An exposed tryptophan sits just ahead of the active-site cysteines of bacterial thioredoxin, a small redox protein. It marks one edge of the surface against which an antibody Fv was modelled here. The structures and binding outcomes that follow all came from computation, and none was measured.

Target sequence: MAAQITDATFEASVLKSAIPVLIDFWAPWCGPCRAMGPVIDELAAEYEGKVLIVKMNVDDNPATPSKYGIRAIPTLILFKNGEVVEQVTGAVSKSSIKDMIAQKALG

Starting Fv: VH: QVQLPESGPRLVKPSETLSLTCSVSGESISSGKSYWTWIRQHPGKGLEWIGNIQSSGITNYSPSLKTRLTISIDTSKNQFYLRLNSATAADTAVYYCARERYIPHGGSYDLLLMDVWGQGTTVTVSS VL: DIVMTQSPLSLPVTPGEPASISCRSSQSVVGLFGNRDADWYLQKPGQSPQLLIYLTSNRASGVPDRFSGSGSGTYFTLKISRVEAEDVGVYYCMQLLQTTATFGQGTKVEIK

Predicted structure:
Amino acid sequence: MAAQITDATFEASVLKSAIPVLIDFWAPWCGPCRAMGPVIDELAAEYEGKVLIVKMNVDDNPATPSKYGIRAIPTLILFKNGEVVEQVTGAVSKSSIKDMIAQKALG
Amino acid sequence: QVQLPESGPRLVKPSETLSLTCSVSGESISSGKSYWTWIRQHPGKGLEWIGNIQSSGITNYSPSLKTRLTISIDTSKNQFYLRLNSATAADTAVYYCARERYIPHGGSYDLLLMDVWGQGTTVTVSS
Amino acid sequence: DIVMTQSPLSLPVTPGEPASISCRSSQSVVGLFGNRDADWYLQKPGQSPQLLIYLTSNRASGVPDRFSGSGSGTYFTLKISRVEAEDVGVYYCMQLLQTTATFGQGTKVEIK
Repeated sequence: MAAQITDATFEASVLKSAIPVLIDFWAPWCGPCRAMGPVIDELAAEYEGKVLIVKMNVDDNPATPSKYGIRAIPTLILFKNGEVVEQVTGAVSKSSIKDMIAQKALG
Repeated sequence: QVQLPESGPRLVKPSETLSLTCSVSGESISSGKSYWTWIRQHPGKGLEWIGNIQSSGITNYSPSLKTRLTISIDTSKNQFYLRLNSATAADTAVYYCARERYIPHGGSYDLLLMDVWGQGTTVTVSS
Repeated sequence: DIVMTQSPLSLPVTPGEPASISCRSSQSVVGLFGNRDADWYLQKPGQSPQLLIYLTSNRASGVPDRFSGSGSGTYFTLKISRVEAEDVGVYYCMQLLQTTATFGQGTKVEIK
């Protein structure tokens, strides 16, 4: 299960992470977000120790989505060394996310 | 179909609290995907965003107003409220309530739009 | 905070002629659609604002095709290809980021 992070934990968990971080911005009422949730959970397990894969509920955590210009959900943001290296809008396939991780985080 | 009539006093004396109600019809304000918003328009000037509230009680306030501002919600009455303390003549404006809402777009994401506005109510702050 | 600056602030027009309004953001907002996160509203005389254009170039439902939007980054433009009398009012650009809205100061379009 991918961990939930908050506005309060974002700096420590994401910006100061020693490994790349993929964040899924979501909400419980969002149909496409719910469809992508299991894919994110699978990837969190597959990339344990290589890429930290986490979720942020935008209903409970307004500051971080605002800082990164989130206007649609789901949105994935990939961080490396505290900087955004990729942003993806909408539900996407597991293989697309894996390709992005290989090219932008691990490559 | 969703309507957002504003109500409250037309005249507020300086130093008193400006208090307005937005009554929501056509939708429950308990929905988590809507943000219930106050906007004002000063005479002869443009629109100023004041703040919003979600049914959970989480608020976002304009930095310029936040020390005087309270937005609250009563889900049982399907209403949300604006209170602006220590009113001055500079608070004279037309006050609108509005809805910011995530709307399904293309099947793969929900998109945030400010899509519904109330009719506006004029509040004058004067002795 | 982001500041949205419109130009011109007053735009007298003759019906049948084109009109153009620009909007500049004080900083580039890297967002969902590659810095195309500007919306446009029209407030006709005596009415509430109504959405015209969202995400820089998408017309809202019922908006005539004489209205078009373009831009990216910090610079956005609304164009009316041939102004009609019903197009008078005040036009606002706006950025909406996670429920926070920032409006331009408005452009008053009126018949000269």

Numbering is sequential along each chain rather than by an antibody scheme. Binder residues are labelled heavy or light, and unlabelled residues belong to thioredoxin.

In the starting model, heavy CDR-H3 ran from that tryptophan, Trp29, along Arg71 to Ile73 and reached Ala91. Heavy CDR-H1 met Trp29 and Asp59, while the light chain flanked Arg71 and the helix holding Pro62 and Ser66. This Fv served as the current lead until a design outperformed it.

## Design 1: heavy CDR-H1

Changing heavy Gly32 to Ser and heavy Lys33 to Asp left performance about level in silico, and neither change was kept. Heavy Ser32 preserved the backbone hydrogen bond to Trp29 and added some packing, while heavy Asp33 lay against Trp29 as the lysine had. Charge there seemed to matter little.

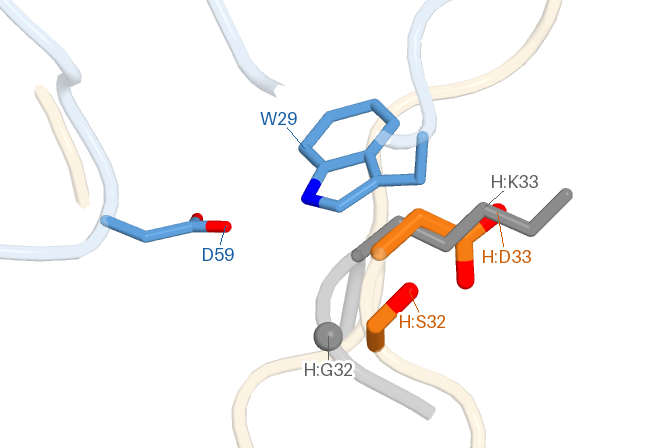
Heavy Gly32 to Ser and Lys33 to Asp near target Trp29 and Asp59, with old side chains gray, new ones orange and target residues blue. Only one of the repeated predictions is pictured each time, with dashes for its possible hydrogen bonds; the description keeps to bonds found in a majority of the models.

## Design 2: heavy CDR-H2 and the light loops

With heavy Ile58 to Arg, light Val29 to Phe, light Leu32 to Thr and light Leu97 to Ile, this design outperformed the start in silico and became the current lead. Glancing contacts grew firmer: heavy Arg58 hydrogen-bonded to the Asp59 backbone and rested against Asp60 and Pro62, light Phe29 covered Tyr68 and Gly69, and light Ile97 met Ser66. Together these probably outweighed the Thr89 contact that light Thr32 gave up.

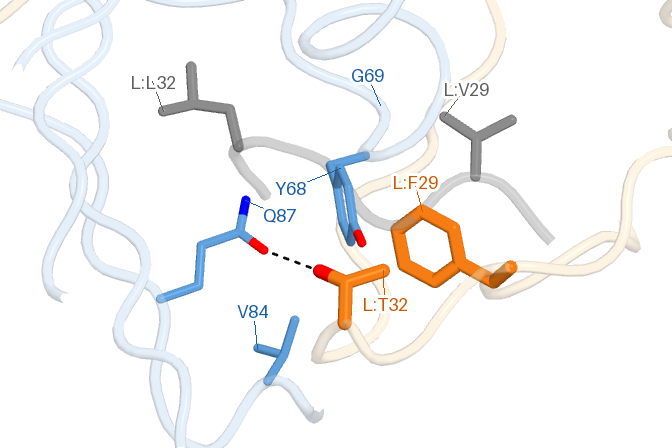
Light Leu32 to Thr and Val29 to Phe near target Tyr68, Gly69, Val84 and Gln87, with the old binder laid onto the new pose.

## Design 3: heavy 109 and light 39

Heavy Tyr109 to Trp with light Asp39 to Ser underperformed badly in silico and was dropped. The tyrosine had lain across Ala72, Thr89 and Gly90, and the aspartate had formed a salt bridge with Arg71. The variant could not be placed reliably, so the larger ring, the missing charge or both may have been responsible.

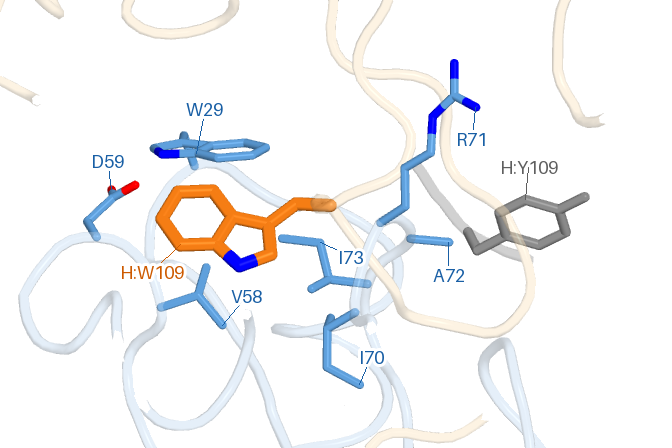
Heavy Tyr109 to Trp, laid onto the earlier pose, with target Trp29 and Ile70 to Ile73.

## Design 4: heavy CDR-H1 and CDR-H3

A design combining heavy Lys33 to Ser, heavy Tyr102 to Arg and heavy Tyr109 to Lys also underperformed by a wide margin in silico. No trustworthy binding mode emerged. Heavy Lys33 had touched Trp29, and heavy Tyr102 had spanned Trp29 and Ile73. Flexible, charged side chains were plausibly poor substitutes for rings on these uncharged surfaces.

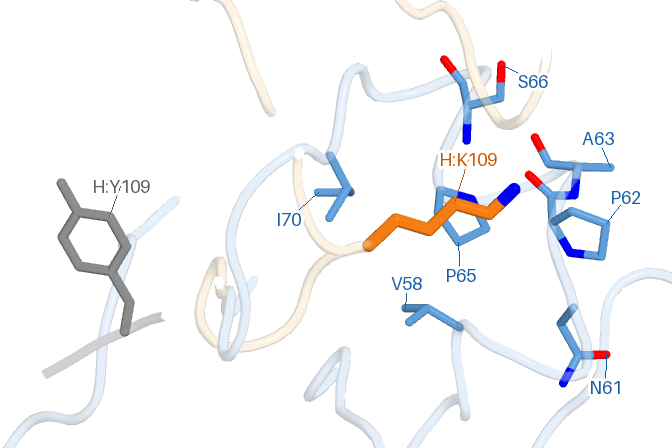
Heavy Tyr109 to Lys, laid onto the earlier pose, with target Val58, Pro62, Ser66 and Ile70.

## Design 5: heavy 35, light 55 and 98

The current lead outperformed, in silico, a design carrying heavy Tyr35 to Ser, light Leu55 to Asn and light Gln98 to Arg. The short serine lost the hydrogen bond to Asp59. Light Arg98 traded contacts with Val58, the Pro62 helix and Ile70 for a backbone hydrogen bond to Ser66. Light Asn55 gained a hydrogen bond to Arg71, but the pose shifted and CDR-H3 let go of Thr89 and Ala91.

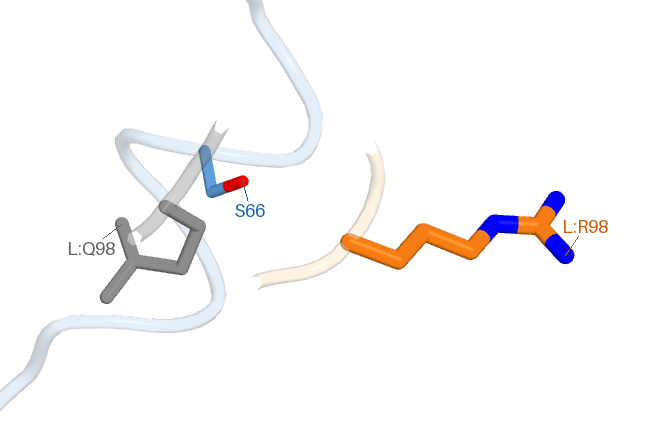
Light Gln98 to Arg beside target Ser66, with the old binder laid onto the new pose.

## Design 6: heavy CDR-H3 and light CDR-L3

Heavy Tyr109 to Phe, heavy Asp110 to Tyr and light Gln98 to Leu together outperformed the current lead in silico and were carried forward. Heavy Phe109 covered the same patch without a hydroxyl. Heavy Tyr110 kept the backbone bond to Ile73 and extended its packing from Trp29 to Cys30 and Pro32. Light Leu98 gave up hydrogen bonds but sat against nonpolar Val58 and Pro62, while light Val30 and light Thr99 gained bonds to Lys67 and Ser66, respectively. No change could be credited individually.

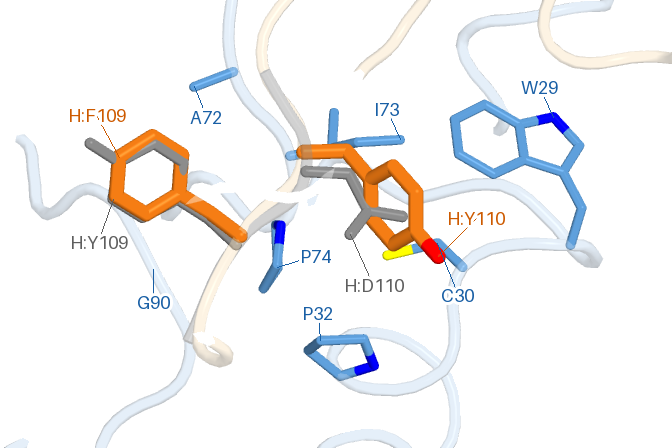
Heavy Asp110 to Tyr and Tyr109 to Phe among target Trp29, Cys30, Pro32, Ala72, Ile73 and Gly90.

## Design 7: heavy 102 and 110

Changing heavy Tyr102 to Val and heavy Tyr110 to Ile produced a design that underperformed sharply in silico. The valine reached Trp29 but not Ile73. The isoleucine lost both the active-site packing and the backbone bond to Ile73, and heavy Leu112 lost its main-chain pairing with Arg71. These beta-branched residues may have unsettled the loop.

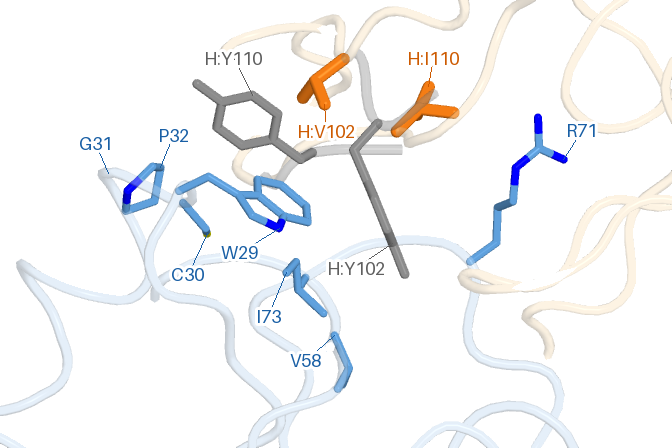
Heavy Tyr110 to Ile and Tyr102 to Val near target Trp29, Pro32, Arg71 and Ile73.

## Design 8: heavy 112 and light CDR-L1

Heavy Leu112 to Ile, light Phe29 to Pro and light Thr32 to Asn underperformed heavily in silico. The light positions lost contacts that were only marginal in the current lead. Heavy Leu112, however, had held Arg71 through packing and backbone hydrogen bonds, whereas the isoleucine merely grazed it. Heavy Ser108 also released Ala91, suggesting that CDR-H3 had slipped.

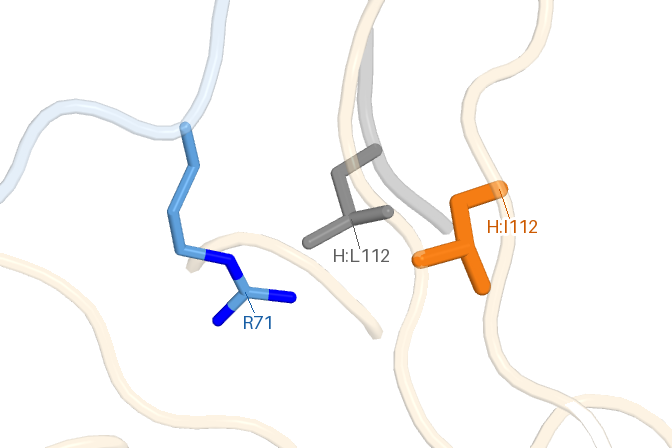
Heavy Leu112 to Ile beside target Arg71.

## Design 9: heavy 102 and 110, light 29 and 97

This design took heavy Tyr102 to Lys, heavy Tyr110 to Phe, light Phe29 to Trp and light Ile97 to Pro, and it greatly underperformed in silico. Heavy Phe110 reproduced the tyrosine's contacts, light Trp29 only brushed Tyr68, and light Pro97 met Gly69 instead of Ser66. As in design 7, heavy 102 lost Ile73 and heavy Leu112 lost its main-chain pairing with Arg71, hinting that heavy Tyr102 braced the loop.

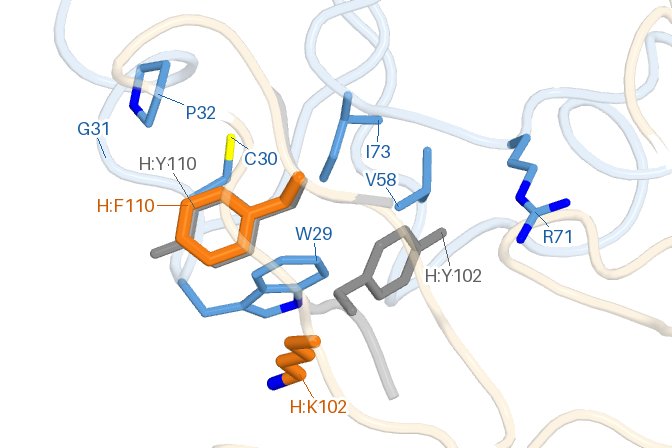
Heavy Tyr110 to Phe and Tyr102 to Lys near target Trp29, Pro32, Arg71 and Ile73.

## Design 10: heavy 110 and 112, light 98

In silico, the current lead far outperformed a design with heavy Tyr110 to Phe, heavy Leu112 to Asn and light Leu98 to Ile. Both heavy positions kept their contacts. Light Ile98 exchanged Val58 and Pro62 for Pro65, and heavy Gln54 lost a hydrogen bond to Asp59. These modest differences did not explain so large a drop.

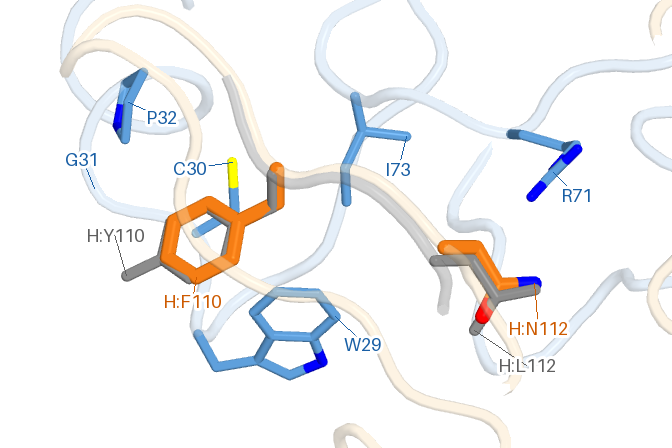
Heavy Tyr110 to Phe and Leu112 to Asn near target Trp29, Pro32, Arg71 and Ile73.

## Design 11: heavy 110 and light CDR-L1

Heavy Tyr110 to Ser, light Val30 to Ile and light Arg36 to Met roughly matched the current lead in silico and were not adopted. The serine gave up Cys30 and Pro32 but kept Trp29 and the backbone bond to Ile73, so a ring appeared dispensable here. Light Ile30 lost its hold on Lys67, and light 36 stayed clear of the target throughout.

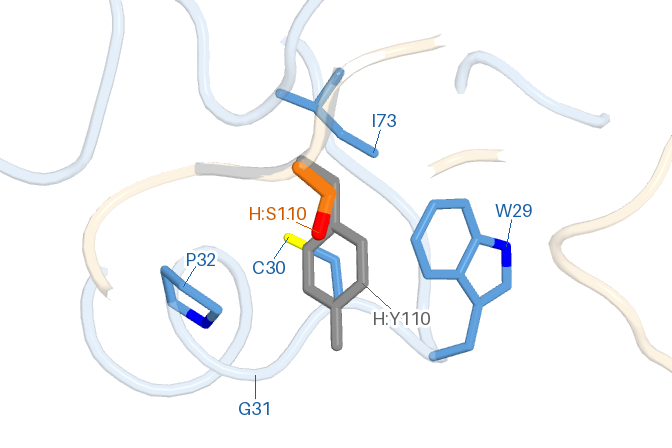
Heavy Tyr110 to Ser near target Trp29, Cys30, Pro32 and Ile73.

## Design 12: heavy 35 and 108

Pairing heavy Tyr35 to Gly with heavy Ser108 to Thr gave a design that underperformed severely in silico. The threonine kept the backbone bond to Ala91. Glycine offered Asp59 no side chain, and heavy Gln54 lost its bond to that residue too, making the abandoned aspartate the likelier cause.

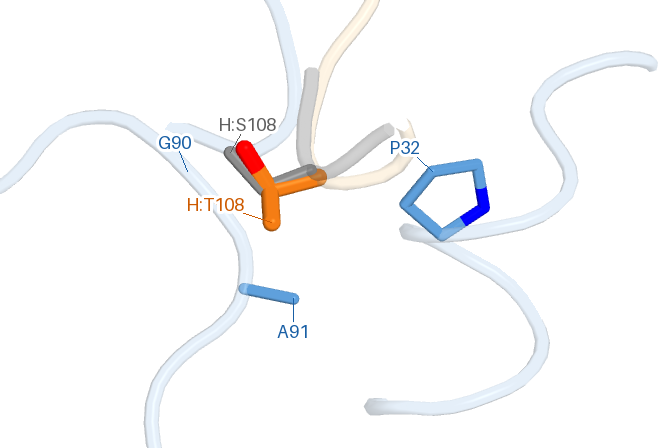
Heavy Ser108 to Thr near target Pro32, Gly90 and Ala91.

## Design 13: heavy 35 and light 33

With heavy Tyr35 to Arg and light Phe33 to Asn, the design outperformed the current lead in silico and replaced it. The arginine turned a hydrogen bond with Asp59 into a salt bridge, and light Leu98 gained a backbone bond to Ser66. Light Asn33 gave up the phenylalanine's packing along Val84 to Glu86. The charge pairing plausibly drove the gain, though it was not tested alone.

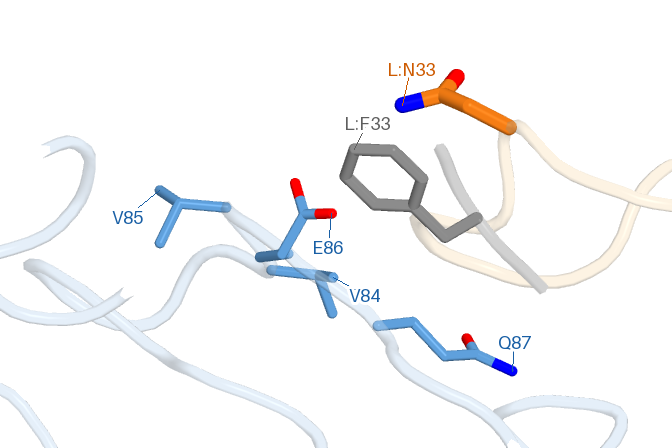
Light Phe33 to Asn beside target Val84 to Gln87.

## Design 14: heavy 35 and light 96

Returning heavy Arg35 to Tyr while changing light Leu96 to Phe underperformed drastically in silico. The salt bridge vanished, and the tyrosine did not recover its old bond to Asp59. Light Phe96 still touched Arg71, but nearby light residues lost Val58, Pro62 and Tyr68. Since earlier leads had tolerated the tyrosine, the bulkier light 96 may have shared the blame.

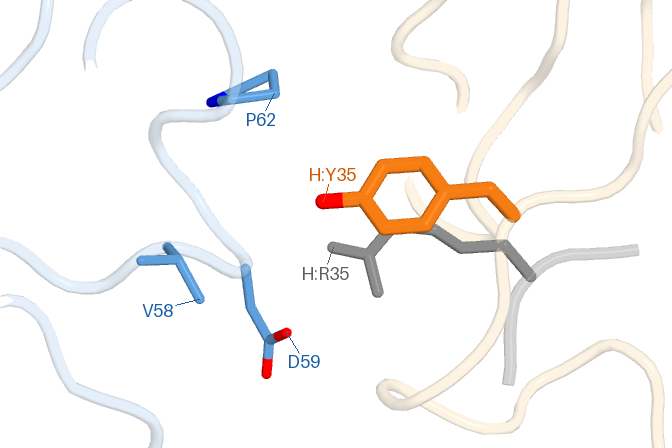
Heavy Arg35 to Tyr near target Val58, Asp59 and Pro62.

## Design 15: heavy 108 and 110, light 99

Heavy Ser108 to Arg, heavy Tyr110 to Leu and light Thr99 to Arg underperformed in silico. Heavy Arg108 added hydrogen bonds to the Thr89 and Ala91 backbone, and heavy Leu110 kept the tyrosine's contacts. Light Arg99 reached Ala63 but lacked the threonine's side-chain bond to Ser66, while light Leu98 lost Pro62 and Ser66. A looser grip on that helix may have outweighed the additions.

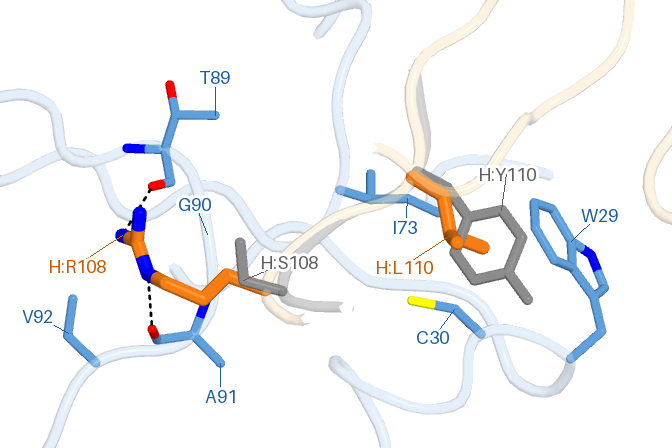
Heavy Tyr110 to Leu and Ser108 to Arg near target Trp29, Ile73 and Thr89 to Ala91.

## Design 16: heavy 58, light 29 and 39

A design with heavy Arg58 to Phe, light Phe29 to Leu and light Asp39 to Glu underperformed the current lead in silico. Heavy Phe58 could not supply the arginine's hydrogen bonds to the Asp59 and Asp60 backbone, and lay along Pro62, Ala63 and Ser66 instead. Light Leu29 lost Tyr68 and Gly69. Light Glu39 still paired with Arg71, but the pose moved and heavy Arg35 lost its salt bridge.

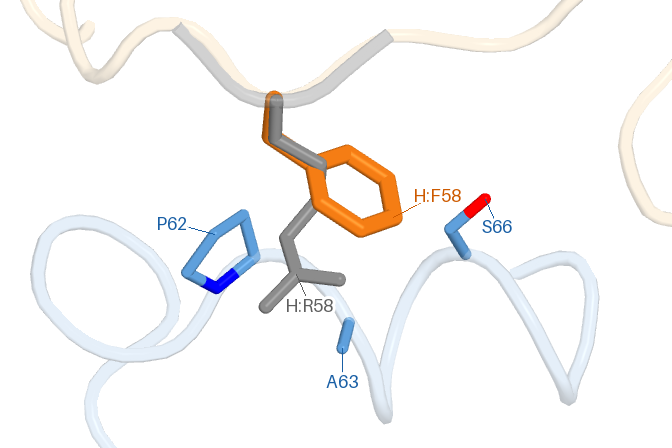
Heavy Arg58 to Phe near target Pro62, Ala63 and Ser66, with the old binder laid onto the new pose.

## What the target wants

Design 13, which accumulated the changes from designs 2, 6 and 13, was the best overall. It far outperformed the start in silico, with a confidently predicted interface.

Final Fv: VH: QVQLPESGPRLVKPSETLSLTCSVSGESISSGKSRWTWIRQHPGKGLEWIGNIQSSGRTNYSPSLKTRLTISIDTSKNQFYLRLNSATAADTAVYYCARERYIPHGGSFYLLLMDVWGQGTTVTVSS VL: DIVMTQSPLSLPVTPGEPASISCRSSQSFVGTNGNRDADWYLQKPGQSPQLLIYLTSNRASGVPDRFSGSGSGTYFTLKISRVEAEDVGVYYCMQLILTTATFGQGTKVEIK

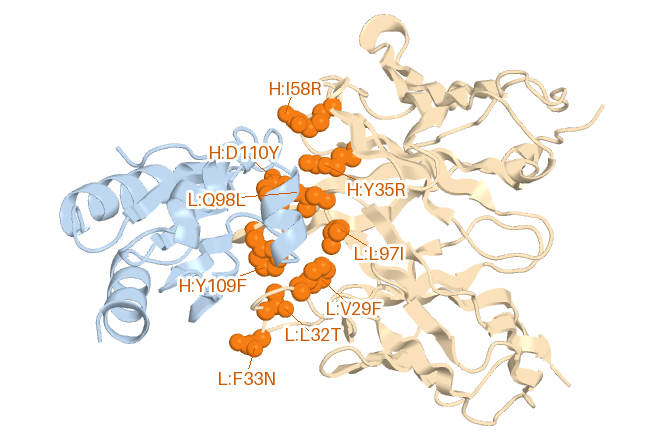
The final complex, with the target pale blue, the binder pale orange and side chains differing from the start as orange spheres.

The predictions favored a CDR-H3 whose backbone bonded to Ala91, Ile73 and Arg71 through heavy 108, 110 and 112. They favored tyrosine at heavy 102 against Trp29 and Ile73, and phenylalanine or tyrosine at heavy 109 over Ala72, Thr89 and Gly90. Heavy 110 accepted large or small side chains when its backbone bond survived.

Arg71 was best served by light Asp39 and leucines at heavy 111 and 112 and light 55 and 96. The acidic Asp59 and Asp60 loop suited arginines at heavy 35 and 58. The stretch from Pro62 to Gly69 suited nonpolar light Phe29, Val30, Ile97 and Leu98, with light Thr99 bonding to Ser66.

The models argued against small residues at heavy 35, replacing heavy Tyr102 or Leu112, tryptophan or lysine at heavy 109, and arginine at light 98 or 99. Every design combined several changes, so each of these preferences remains an inference.